Client: My target is a Bacillota protein of the AbiEii/AbiGii nucleotidyl transferase toxin family, and my binder is a nanobody.

Target: MKVQSIERTLADKIFAICDYYLQDNITRHSRHLYDIYKLLPLVPLDDTFKNLILEVRNIRATSPICPSANPNISISKLLRQIVEKQSYKTDYDTLTIGLLDEKIPYNTAITALLEIIKSNIFE

Starting nanobody: QVQLQESGGGLVQTGGSLRLSCKASGRDFSRLNMAWSRQAPGKQREFVASIDSSGSSTYYSGSVKGRFTVSRDNAKETVYLQMNDLKPEDSAVYYCAAVYDYDDYGDDFVDVYWGRGTQVTVSS

A model of the two together, with the target as the first chain:
Amino acid sequence: MKVQSIERTLADKIFAICDYYLQDNITRHSRHLYDIYKLLPLVPLDDTFKNLILEVRNIRATSPICPSANPNISISKLLRQIVEKQSYKTDYDTLTIGLLDEKIPYNTAITALLEIIKSNIFE
Amino acid sequence: QVQLQESGGGLVQTGGSLRLSCKASGRDFSRLNMAWSRQAPGKQREFVASIDSSGSSTYYSGSVKGRFTVSRDNAKETVYLQMNDLKPEDSAVYYCAAVYDYDDYGDDFVDVYWGRGTQVTVSS
């Protein structure tokens, strides 16, 4: 049975924050932003990861609760909206940061999404 | 808590080989995904290789693929990086990292544990 790798975990969390954004279900889910920030340095954003993203998307598309897996949805666009609107900032600043051992501020954690957008890995 | 100790770094000539080790101590090594990163002076830390907790999935950066091999020995609680055909651009401090397998129903955040690093210097 395949164990969930670091790369698969990162991919799943990116889809999850997009799903919560689409569902307007932000409260208590900004913690995934911190997790993406912590995982990103351990994952090369290359063609191998892009192929994994396609695989993960196909798996998630079989679930009715995973709207971001729909092939008509642009993950890059959703990530840009999340950054520009600061959709997770209030939840992060009021709930997530208080739970962290290492207090990573929102402005630092959000840079992970900017790096993912810049990589064009979801294009 | 997990503590990581890298070893095996040193000075080697271009074209040579080194084997790095990372000994993990603490909880349940069989649940840890392991990775290697490196940082040269004045550069950002970059991904090198990773291996999942089962040992069945490995990933490599393009710059090392075909030359480096990551492996693990769960009985010894150790991950290895075999580095062959070394080049001067491979010179860096190499860091071991560990991340628990994420499929838990708990509310715990992802924790990344880092070692202190080991220096690799490749002379021309």

Where does it sit?

Consultant: Against the target's N-terminal segment and nearby helices and loops, using its three CDR loops and some framework. Numbering is sequential along each chain, not an antibody scheme. All structures and outcomes here are computed predictions, and real binding may differ.

Client: What does the swap R31→E in the binder's CDR1 do?

Consultant: The candidate is less likely to bind, by the model. The arginine has no steady target contact, yet with glutamate no reliable pose emerges. The contacts don't explain why, and the starting design stays.

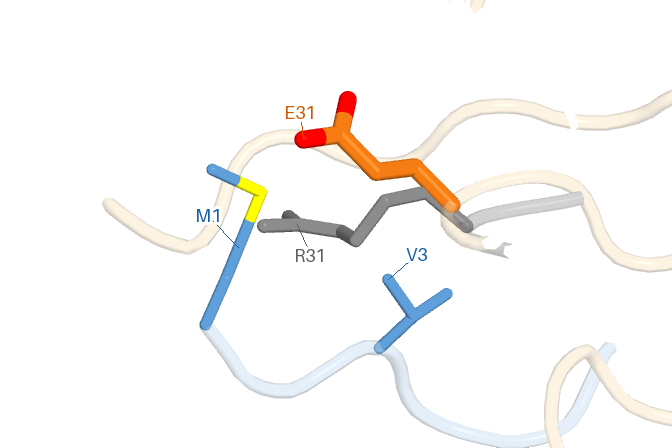
Binder swap R31→E near target M1 and V3, with the old side chain gray, the new one orange and target residues blue. In every panel, a dashed line is a polar contact in that particular model; the text follows the consensus of the predictions, so the two can differ.

Client: And Y105→D with F109→Y, in CDR3?

Consultant: Predicted affinity rises sharply, making this the running best. Position 105 has no steady contact before or after. Binder F109 lies against target R31, Y34, T96, L99 and L100, while the more polar tyrosine keeps only R31. Nearby, binder D111 gains a salt bridge to target R31, and the backbones of binder D108 and V110 hydrogen-bond to target K13 and R31. The loop may settle better, but neither swap can take sole credit.

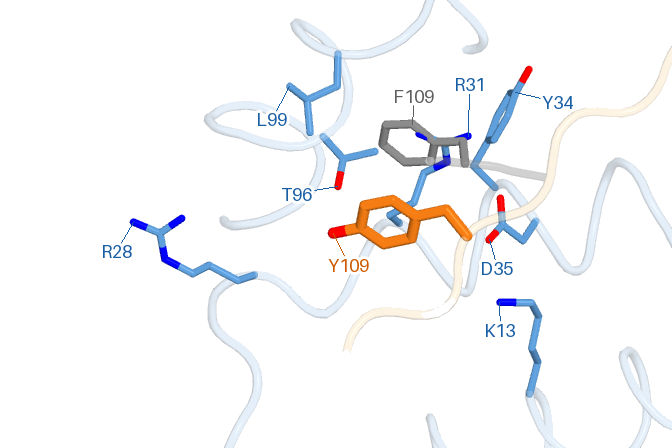
Binder swap F109→Y, with target residues including K13, R31, Y34 and D35.

Client: What about N33→D in CDR1 with D107→E in CDR3?

Consultant: That pair is expected to hurt badly. Binder position 33 still touches target I6 but loses its hydrogen bond to the backbone of target Q4. Position 107 loses its bond to target H29. Either loss could matter.

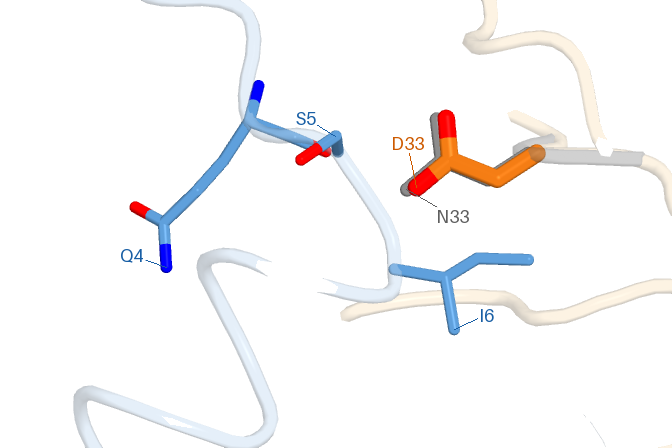
Binder swap N33→D beside target Q4, S5 and I6.

Client: How does S54→D in CDR2 fare?

Consultant: Predicted affinity is essentially unchanged. The serine grazes target V3 and the aspartate grazes target K2, without forming a salt bridge. The running best stands.

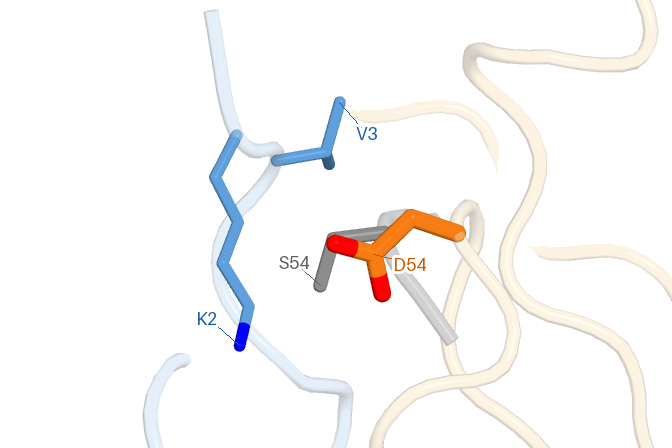
Binder swap S54→D near target K2 and V3.

Client: Suppose we combine M34→R in CDR1 and V110→N in CDR3?

Consultant: Binding becomes far less likely, by the model, and no dependable pose remains. Binder M34 only brushes target I6, but this position usually faces a nanobody's core, where charge fits poorly. Binder V110 rests against target D35 and L39, and polar asparagine may suit the leucine less well. Both are plausible causes.

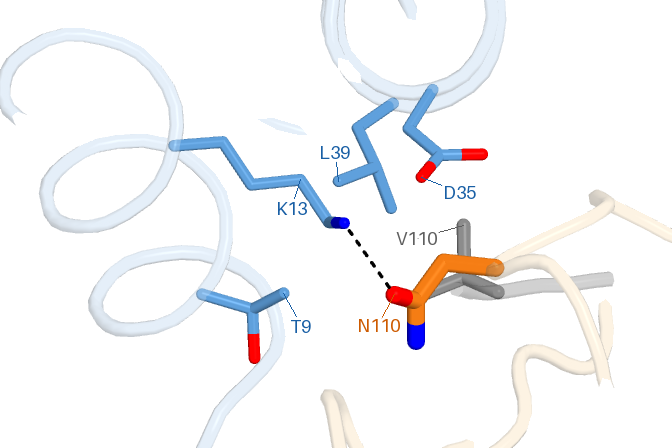
Binder swap V110→N among target T9, K13, D35 and L39.

Client: And N33→D alone?

Consultant: Predicted affinity falls steeply. The aspartate touches target S5 and I6, but the bond to the target's Q4 backbone disappears again. Asparagine can donate a hydrogen bond and aspartate cannot, which probably explains the loss. This swap could by itself account for the earlier result with D107→E.

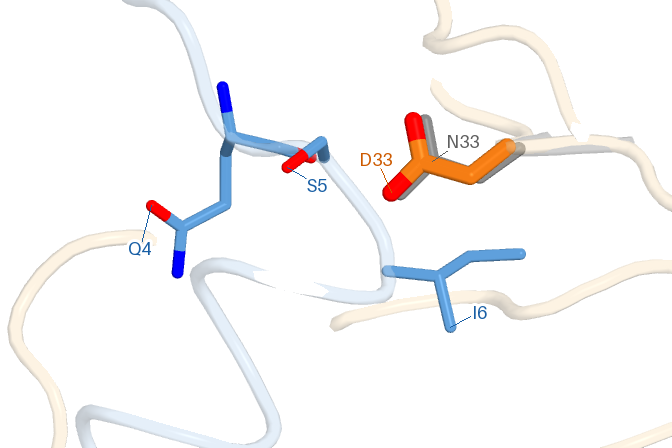
Binder swap N33→D alongside target Q4, S5 and I6.

Client: What happens with S54→D and D107→E together?

Consultant: They are expected to help, and both join the running best. Binder D54 now forms a salt bridge with target K2. Where binder D107 bonds only to target H29, the longer glutamate hydrogen-bonds to target Y20, H29 and H32. Since S54→D alone is neutral, the extra reach probably matters, though the swaps may cooperate.

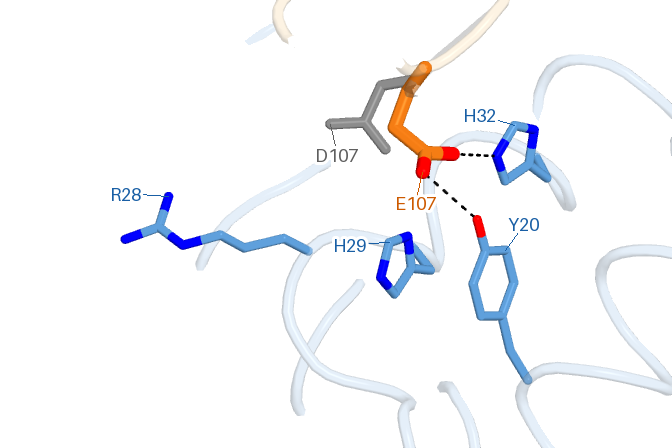
Binder swap D107→E with target Y20, R28, H29 and H32.

Client: What about reversing a CDR3 charge with D111→K?

Consultant: Predicted affinity rises, so the lysine is carried forward. Position 111 trades a salt bridge with target R31 for one with target D101, while binder D104 takes over pairing with target R31. Two hydrogen bonds elsewhere go, but engaging both target charges appears to outweigh that.

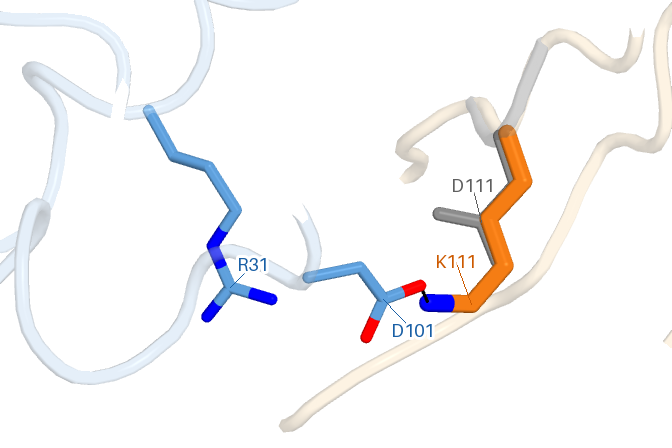
Binder swap D111→K with target R31 and D101.

Client: Take D52→S in CDR2 with E107→P in CDR3.

Consultant: By the model, this candidate is much less likely to bind. In the running best, binder D52 forms a salt bridge with target K2. Serine loses it, and proline cannot make the glutamate's hydrogen bonds to target Y20 and H32. The pose shifts, and binder D54 and S56 also let go of target K2. The blame can't be divided.

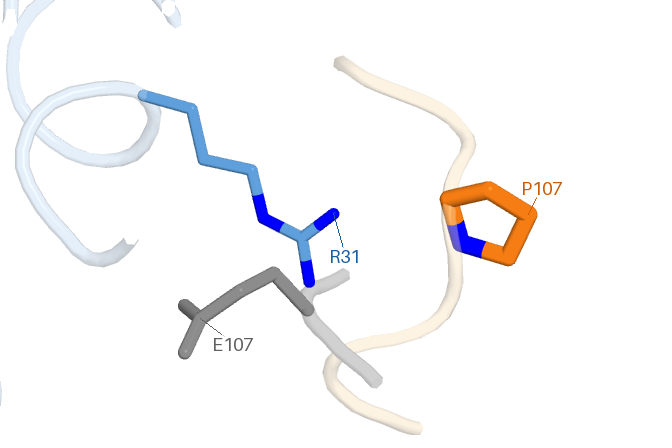
Binder swap E107→P near target R31, with the old binder laid onto the new pose.

Client: What if D105→Y restores the original tyrosine?

Consultant: Expect it to hurt considerably. In the running best, binder D105 has a salt bridge to target R28, whereas tyrosine finds no steady partner. Binder Y102 also loses its hydrogen bond to target R31. This single swap supports an acid here, and suggests that Y105→D contributes to the earlier gain.

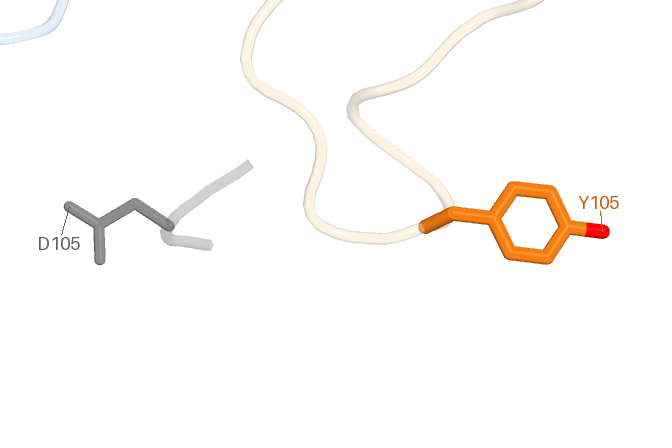
Binder swap D105→Y, with the old binder laid onto the new pose and no target residue close enough to draw.

Client: How about larger CDR3 side chains, Y109→W and V112→Y?

Consultant: There is a large fall in predicted affinity. At 109, tryptophan keeps target R31 but exchanges target H32 and D35 for L99. At 112, tyrosine adds target Y34, L39 and a hydrogen bond to D35 to the valine's contact with K38. Yet binder Y59, in CDR2, loses its hydrogen bonds to target D46 and the F49 backbone. Added bulk may unseat that other part of the interface.

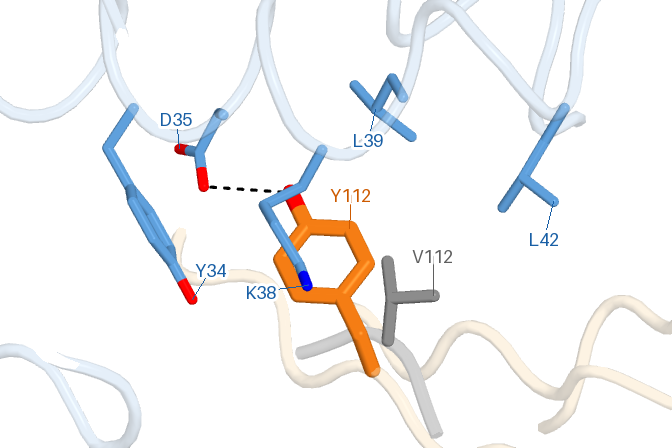
Binder swap V112→Y among target Y34, D35, K38, L39 and L42.

Client: And S50→R in CDR2 with Y102→R in CDR3?

Consultant: The model makes binding much less likely. Binder S50 hydrogen-bonds to target E7. Arginine makes that a salt bridge and reaches target I6 and the L42 backbone, but the pose shifts, breaking the links from binder N33 to target Q4 and binder D52 to target K2. Position 102 also gives up its bond to target R31 and merely skims the target's N-terminal segment.

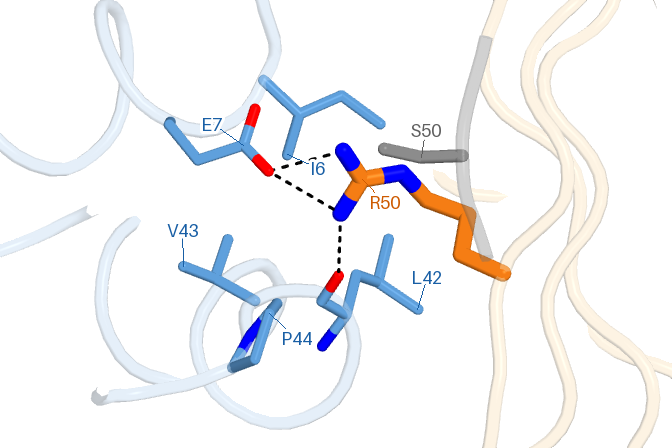
Binder swap S50→R with target I6, E7, L42, V43 and P44.

Client: What does S50→R do alongside Y59→V, also in CDR2?

Consultant: Predicted affinity again falls a long way. The arginine makes the same contacts, and the pose shifts with the same broken links, suggesting it is too long here, though it is never tested alone. Valine retains only target P44, losing the tyrosine's contacts with target E7 and T48 and its bonds to D46 and the F49 backbone.

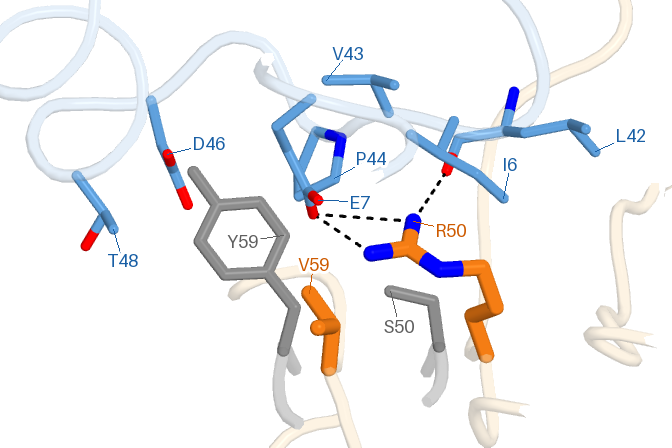
Binder swaps Y59→V and S50→R, with target residues including E7, P44, D46 and T48.

Client: And D52→S with D105→L?

Consultant: Together they are expected to hurt severely. Serine drops the salt bridge to target K2, and leucine drops the one to target R28. As in the other D52→S candidate, the pose shifts and binder D54 and S56 release target K2. That suggests D52 anchors CDR2, although losing the acid at 105 could be enough.

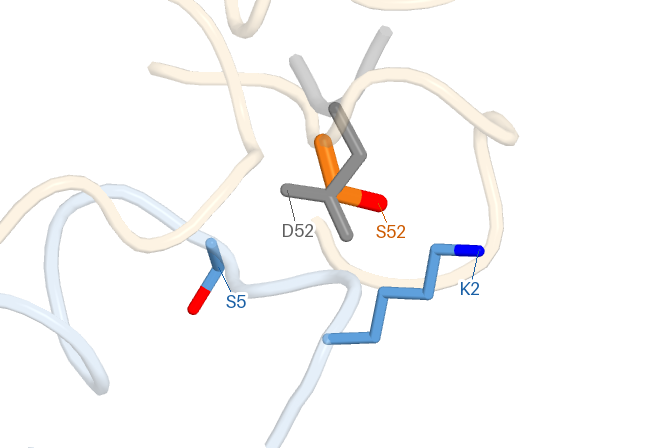
Binder swap D52→S near target K2 and S5.

Client: What about K111→P in CDR3?

Consultant: Predicted affinity falls markedly. The salt bridge to target D101 vanishes, and proline makes no steady contact. Binder D52 and D54 lose target K2 as well, so proline's rigid backbone may disturb how the whole nanobody sits.

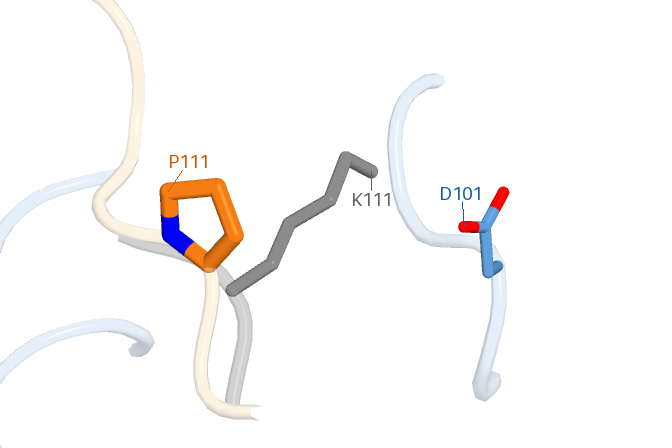
Binder swap K111→P near target D101.

Client: Which design is best overall?

Consultant: The one carrying S54→D, Y105→D, D107→E, F109→Y and D111→K. Its modelled interface is confident, and its predicted affinity is far above the start's.

Final nanobody: QVQLQESGGGLVQTGGSLRLSCKASGRDFSRLNMAWSRQAPGKQREFVASIDSDGSSTYYSGSVKGRFTVSRDNAKETVYLQMNDLKPEDSAVYYCAAVYDYDDDGEDYVKVYWGRGTQVTVSS

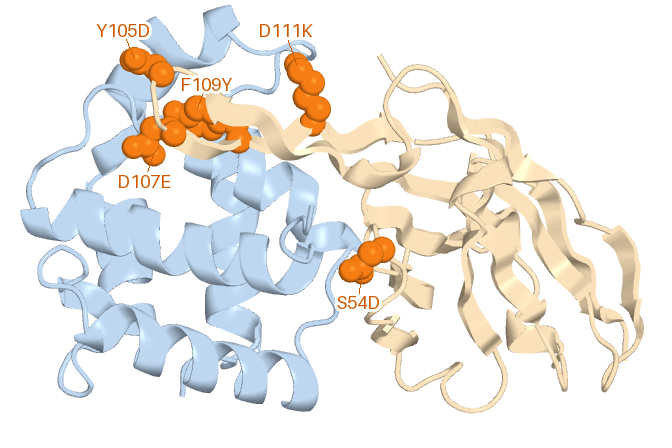
The final complex, with the target pale blue, the binder pale orange and side chains that differ from the start as orange spheres.

Client: So what does this target want?

Consultant: The predictions favor well-placed charges around a hydrophobic patch. Binder acids at 52 and 54 meet target K2, and those at 104 and 105 meet target R31 and R28. Glutamate at 107 reaches target Y20 and H32, and lysine at 111 pairs with target D101.

They also favor a hydrogen-bond donor at binder 33, small serine at 50, and tyrosines at 59, 102 and 109, though the evidence for the serine and tyrosines comes from paired swaps. Binder F47, A97, V99, V110 and W114, mostly untested, cover target I6, L39, L42 and P44.

They argue against acids at binder 31 and 33, losing the acid at 105, and proline at 111. Less certainly, avoid arginine at 34 or 50, proline at 107 and extra bulk at 109 and 112. New local contacts are not expected to help when they cost established bonds elsewhere.